Replacements in a minibinder against a RidA family protein

An arginine on a loop marked one side of the binding site on this target, a RidA family protein from Pseudomonadota. Beside it ran a helix bearing a phenylalanine, a histidine and several small alanines. All structures and binding outcomes described here are computational predictions, and none was measured.

Target sequence: MTKPQSAPKQVVEVSGLPKPRGVWSVAVTATPGRLVFVSGLLSKDSDGEVVGIGDMAAQMEQVLKNLELAMQSAGGTLDDIVRVDLYTRDISKFAEIHAVRARYFKKDPPASTMVEVSALTDPRCLIELTAIAVLP

Starting binder, 70 residues: SKELLIRVMKLLNVNPEIFIGKYNLSSKEIEEILKMAIDLAEDFSEEGVPFLSKEDIEEARRLLEEYKSQ

Predicted starting complex, target first:
Amino acid sequence: MTKPQSAPKQVVEVSGLPKPRGVWSVAVTATPGRLVFVSGLLSKDSDGEVVGIGDMAAQMEQVLKNLELAMQSAGGTLDDIVRVDLYTRDISKFAEIHAVRARYFKKDPPASTMVEVSALTDPRCLIELTAIAVLP
Amino acid sequence: SKELLIRVMKLLNVNPEIFIGKYNLSSKEIEEILKMAIDLAEDFSEEGVPFLSKEDIEEARRLLEEYKSQ
Repeated sequence: MTKPQSAPKQVVEVSGLPKPRGVWSVAVTATPGRLVFVSGLLSKDSDGEVVGIGDMAAQMEQVLKNLELAMQSAGGTLDDIVRVDLYTRDISKFAEIHAVRARYFKKDPPASTMVEVSALTDPRCLIELTAIAVLP
Repeated sequence: SKELLIRVMKLLNVNPEIFIGKYNLSSKEIEEILKMAIDLAEDFSEEGVPFLSKEDIEEARRLLEEYKSQ
């Protein structure tokens, strides 16, 4: 009989730190399982064409759709993701970026970092996402 | 009114055409997303993030509350 606390992913309540008011968690634990490491995803479709040139929300949307595809290919879902890292060309778009990600991460969101970078490997891309997941 | 939500979006550097038309979101969904964005901006502003003025954040909150009272 599996215990409820042995669920693959659990958000950790960290006393002494402010609770996040967004779609991210301070810390996430997971029981041991199959690790999935998702390479940096850019706003590219299946033909390798950049989607949403000049449009942060469209690029964030495409990156998240690509993340869904990667997770499905590994046998999981976005709910299995324990960590994401976001690299944006324009941190002033944080509200737009978070508005889009809120549509994909609802319950028990992953631990998260978002930073501004001076360049991504494709200059037409505005945001890149990496992820770590744990499958049962 | 829709005009108030658009003004909030502009204050938060969110493209209104993208969220009102492209994603087919209800007014309630847009309201909740904007509330979250304002909450996050307030947290960032208190920690000295300069790209969104405290005055703009306060106005965005005021406009959203005005929208909710209609």

In the starting model, the binder's second helix lay against target Gly22, Phe94, Ala95, His98 and Ala99, and its acidic residues formed salt bridges with target Arg21. Binder loop residues reached target Ala57, Glu61, Ser92 and Glu96. Each variant was compared with the parent sequence, meaning the best design up to that point.

The double replacement V14K/L40M ranked lower than the starting binder. Binder Val14, in a loop, had rested on target Ala95 and Glu96, and Leu40, in the second helix, on target Gly22, Phe94 and His98. The variant could not be placed reliably, so neither new side chain could be judged, and the parent stayed.

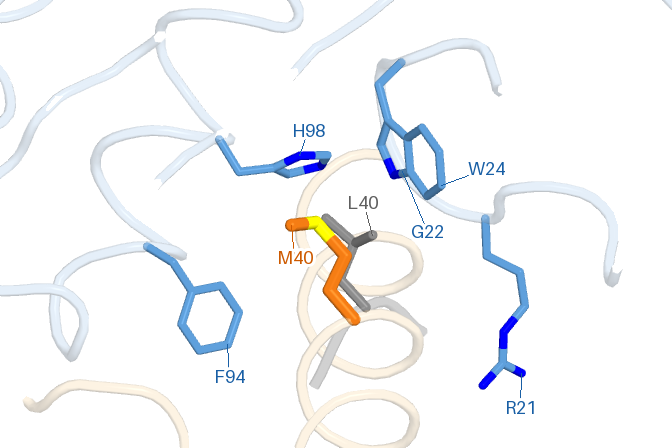
L40M near target Gly22, Phe94 and His98, with the old side chain gray, the new one orange and target residues blue. Here and below, any dashes link polar atoms that lie close in one sampled model; the text goes by what most predictions agree on, which may be fewer bonds.

A37Q, in the second helix, was predicted to be neutral and was not adopted. Glutamine kept the alanine's contact with target Ala95 and added hydrogen bonds to the backbone of target Ser92 and Ala95. However, the binder shifted, and its Asn13 and Asp39 lost hydrogen bonds to target Ser92 and Arg21, respectively. Gains and losses may have cancelled.

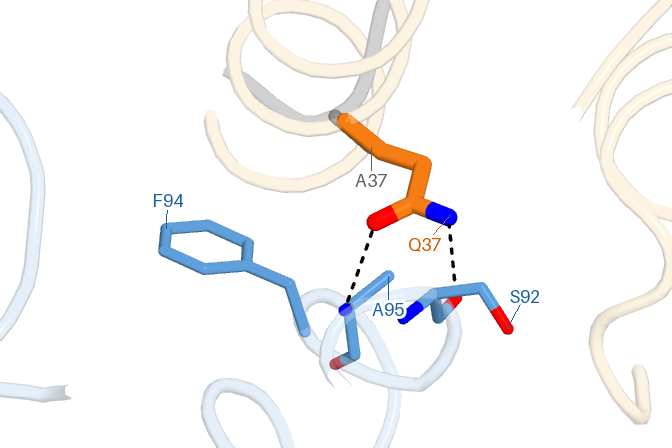
A37Q near target Ser92, Phe94 and Ala95, with the old binder laid onto the new pose.

Computed binding went down with L12H/E42L. Binder Leu12, in the first helix, had only grazed target Ala95, while Glu42, in the second, had formed a salt bridge with target Arg21. Leucine cannot form that ion pair, a possible cost, but no dependable model emerged and either replacement could have been responsible. Both were dropped.

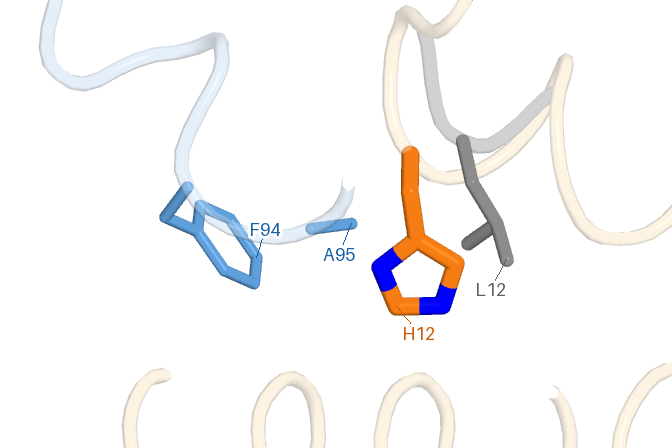
L12H near target Phe94 and Ala95.

I18Y was expected to enhance affinity. In the binder's loop, Ile18 had packed against target Ala57. Tyrosine kept that contact, extended to target Val100 and hydrogen-bonded with target Glu61 and Arg103. A ring tipped with a hydroxyl plausibly suited this mix of nonpolar and charged neighbours, and the variant became the parent sequence.

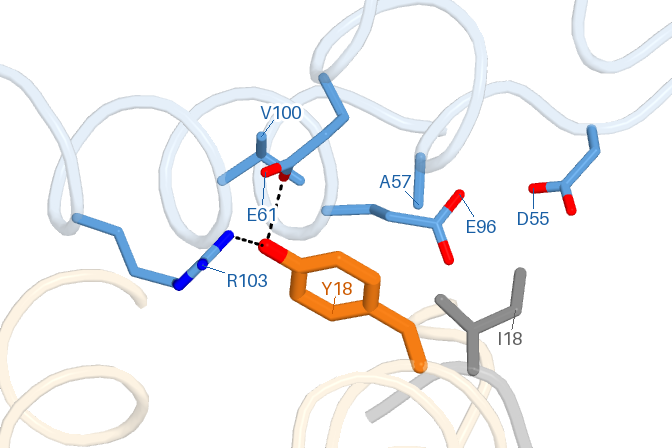
I18Y among target Ala57, Glu61, Val100 and Arg103.

Next came Y23D/V49R, which ranked higher and was carried forward. Binder Tyr23 had leaned on target Glu61, and Val49 had skimmed target Phe94, but neither new loop residue held a lasting contact. Elsewhere, binder Tyr18 gained packing against target Arg103, and binder Lys22 formed a salt bridge with target Glu61. The benefit may have been indirect and could not be assigned to either replacement.

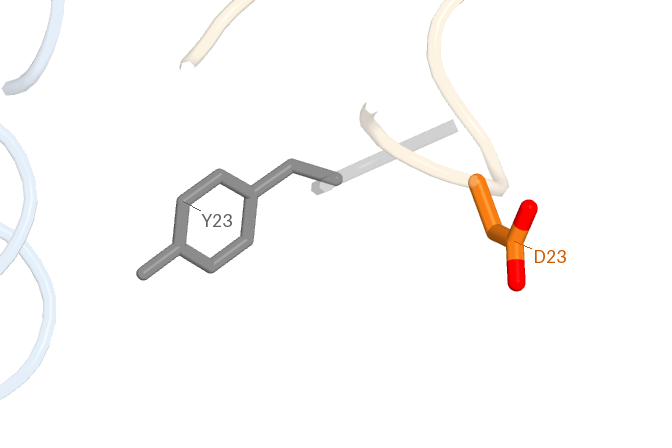
Y23D, with the old binder laid onto the new pose and no target residue near enough to draw.

Y18V was predicted to strengthen binding. Valine gave up the tyrosine's hydrogen bonds to target Glu61 and Arg103 and packed against target Ala57 and Glu96. The binder moved, bringing its Phe19 onto target Ala95 and its Leu25 onto target Ala99, while its Asn13 rearranged its hydrogen bonds. Since tyrosine had earlier beaten isoleucine, smaller was not simply better here; valine perhaps allowed a better seating of the altered loop. It entered the parent sequence.

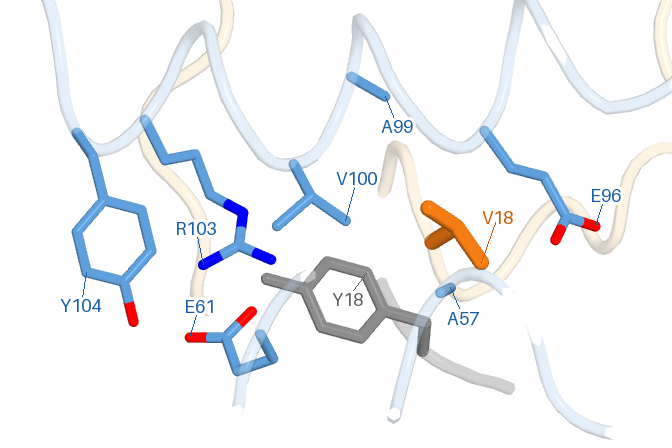
Y18V near target Ala57, Glu61, Glu96 and Arg103.

With V14L, computed binding went down sharply. The binder's loop valine had been touching target Glu96, and with leucine there was no trustworthy model of the complex. The contacts therefore offered no explanation for so large a response to one extra carbon. The parent kept Val14.

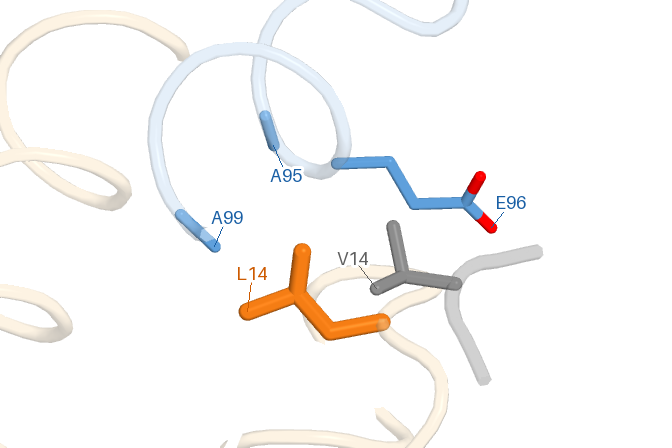
V14L near target Ala95, Glu96 and Ala99.

L52Y was predicted to weaken binding and was set aside. Binder Leu52, in a loop, had made no persistent contact, whereas tyrosine reached target Phe94. The binder shifted, and although its Met36 gained target His98, its Asn13, Val18 and Phe19 lost contacts with target Lys93, Glu96 and Ala95, respectively. Accommodating the new ring may have cost more than it brought.

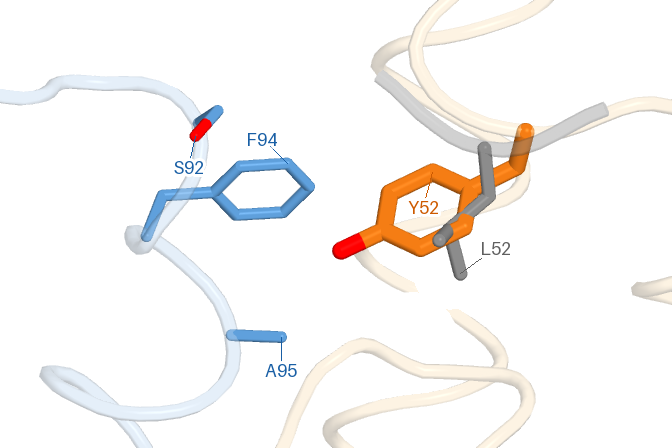
L52Y near target Ser92, Phe94 and Ala95, with the old binder laid onto the new pose.

The pair V14L/F44W ranked far lower. Binder Leu14 touched target Ala95 as well as Glu96, and Trp44, in the second helix, lay against target Ile91 as the phenylalanine had. Elsewhere, binder Glu29 lost its salt bridge to target Lys106, and binder Leu25 and Met36 came away from target Ala102 and Gly22. Leu14 had already fared poorly alone, so tryptophan could not be singled out. Neither was retained.

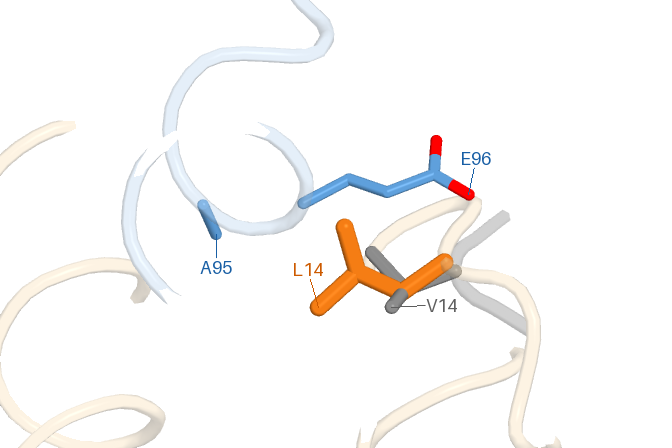
V14L beside target Ala95 and Glu96.

I30K/E47L was predicted to be strongly deleterious and was discarded. Both positions lay in the second helix, and neither had a stable target contact before or after. Binder Asn13 lost its backbone hydrogen bond to target Lys93 and binder Met36 picked up target Val23, which hardly explained the drop. Swapping a nonpolar residue for a charged one, and the reverse, might have disturbed the binder's own fold.

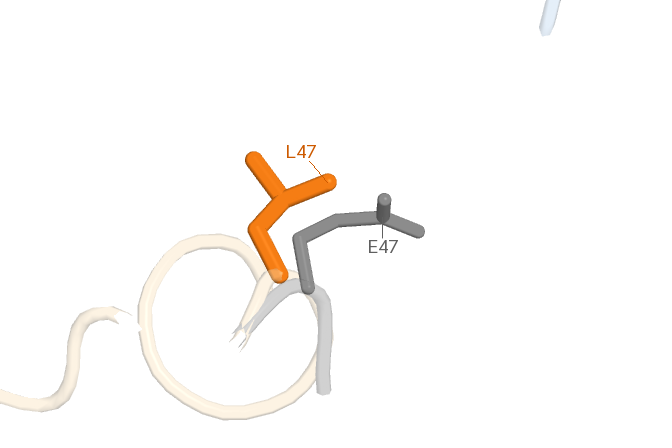
E47L, with the old binder laid onto the new pose and no target residue within drawing range.

F19Y was expected to reduce affinity greatly. In the binder's loop, Phe19 had covered target Ala95 and Ala99. Tyrosine stayed on Ala99 but exchanged the packing on Ala95 for a hydrogen bond to its backbone, while binder Met36 slid from target Gly22 to Val23. This alanine patch probably favored a purely nonpolar ring, since a hydroxyl must shed water to lie there. Phe19 remained.

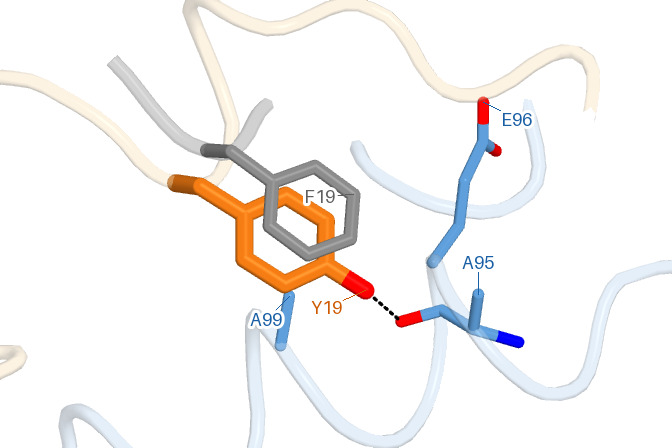
F19Y against target Ala95, Glu96 and Ala99.

For I33E/M36H, the predicted weakening of binding was large. In the second helix, Ile33 had covered target Ala95, His98 and Ala99, and Met36 had fitted among target Arg21, Gly22, Trp24 and Phe94. No credible complex was obtained. Putting charged or polar groups in these central positions likely spoiled hydrophobic packing, though their separate effects were unknown. The parent was unchanged.

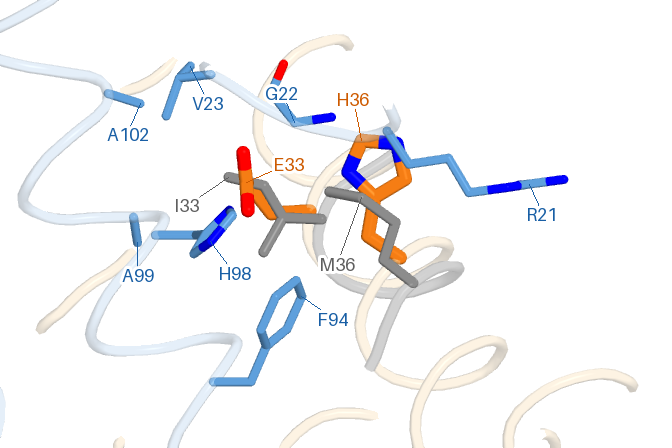
I33E/M36H near target Arg21, Gly22, Phe94, His98 and Ala99.

V18K/K35R ranked lower and went no further. Binder Lys18 kept the valine's contact with target Ala57 but not with Glu96. In the second helix, Lys35 had sat close to the like charge of target Arg21, and Arg35, also positive, just brushed it. Binder Asp39 lost its salt bridge to that target arginine. Either loss could have contributed.

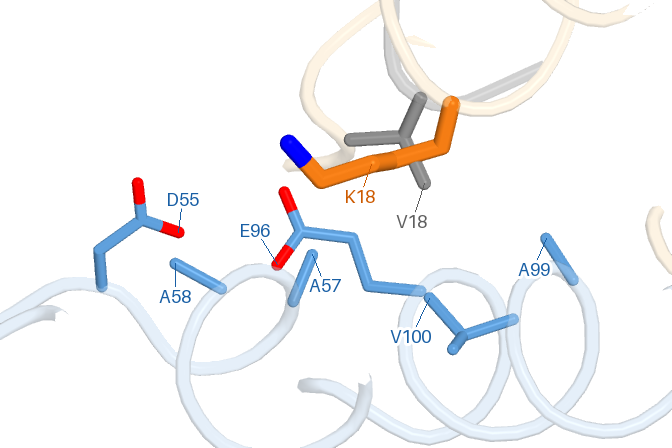
V18K near target Asp55, Ala57, Glu96 and Val100.

L25I was predicted to be beneficial and joined the parent sequence. The binder's loop leucine had touched target Ala99, Ala102 and Arg103, whereas isoleucine held only Arg103. Binder Val18 gained target Ala99 and binder Asn24 hydrogen-bonded to the backbone of target Arg103, although binder Asn13 and Phe19 lost contacts. Branching nearer the backbone may have reshaped the loop, but the contacts alone did not clearly account for the gain.

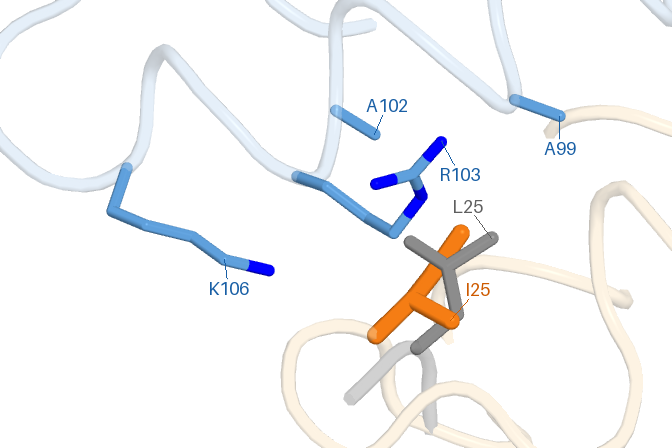
L25I near target Ala99, Ala102, Arg103 and Lys106.

L52Y, made on this parent, ranked far lower. Tyrosine again reached target Phe94 where leucine had no regular contact, and again the binder moved. Binder Val18, Phe19 and Asn24 lost contacts with target Ala57, Ala99 and Arg103, respectively, and binder Glu17 approached the like charge of target Asp55. In both backgrounds, the added ring seemed to unseat the distant loop. Leu52 stayed.

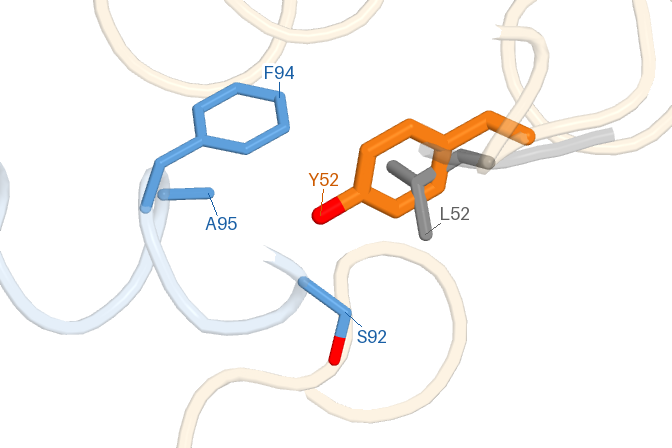
L52Y by target Ser92, Phe94 and Ala95, with the old binder laid onto the new pose.

Computed binding went up with V14L/K35D, and both replacements were kept. Binder Leu14 added target Ala95 to the valine's contact with Glu96. Binder Phe19 gained both of those target residues, and binder Asn13 recovered its backbone hydrogen bond to target Lys93. Asp35 scarcely met target Arg21, but it removed the lysine's like charge nearby. Relief of repulsion was a plausible reason, given leucine's earlier results, yet K35D was never tried alone and the parent now carried Ile25.

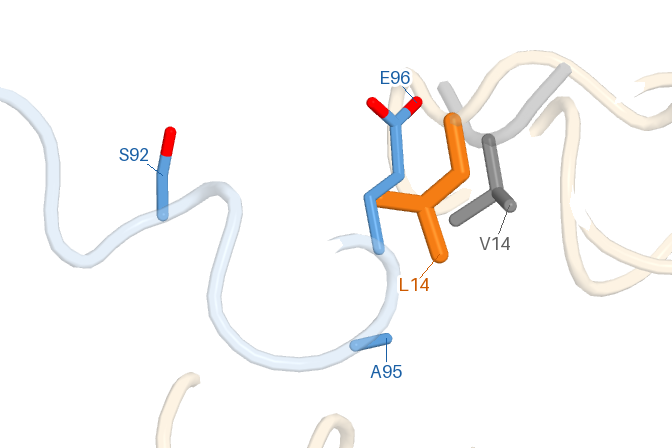
V14L near target Ser92, Ala95 and Glu96.

That variant was the best overall. It carried V14L/I18V/Y23D/L25I/K35D/V49R relative to the starting binder, ranked far higher, and had a confidently modelled interface.

Final sequence: SKELLIRVMKLLNLNPEVFIGKDNISSKEIEEILDMAIDLAEDFSEEGRPFLSKEDIEEARRLLEEYKSQ

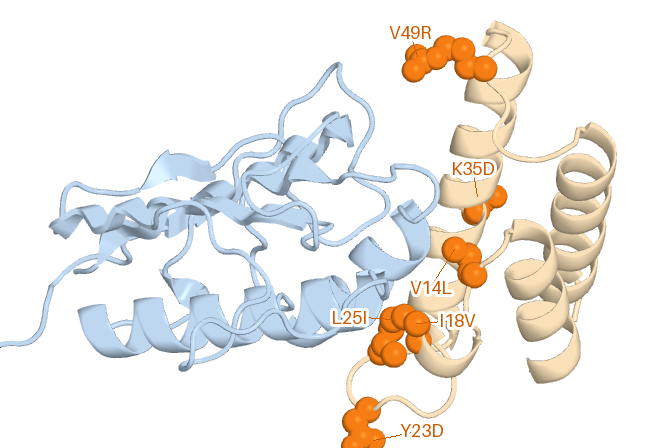
The whole final complex, with the target pale blue, the binder pale orange and side chains that differ from the start as orange spheres.

For this target, the predictions favored nonpolar cover over the helix running from Phe94 to Arg103. In the final model, binder Phe19 and Ile33 lay on target Ala95 and Ala99, binder Met36 and Leu40 met target Phe94, and binder Phe44 met target Ile91. Branched aliphatic residues suited the binder's loop: valine at 18 against target Ala57 and Glu96, and isoleucine at 25, which finally touched target Ala99 and Ala102 as well as Arg103. Leucine at binder position 14 was favored only with Asp35 and Ile25 present.

Around that core, the models favored acidic partners for the target's positive charges, with binder Glu32 and Asp39 at target Arg21 and binder Glu29 at target Lys106. Binder Asn13, Asn15 and Asn24 added hydrogen bonds involving the backbone. The predictions argued against tyrosine at binder positions 19 and 52, polar replacements at 33 and 36 together, and the off-interface pair I30K/E47L, and more tentatively against positive charge near target Arg21. A new hydrogen bond or aromatic contact was not enough to improve computed binding when existing contacts were lost with it.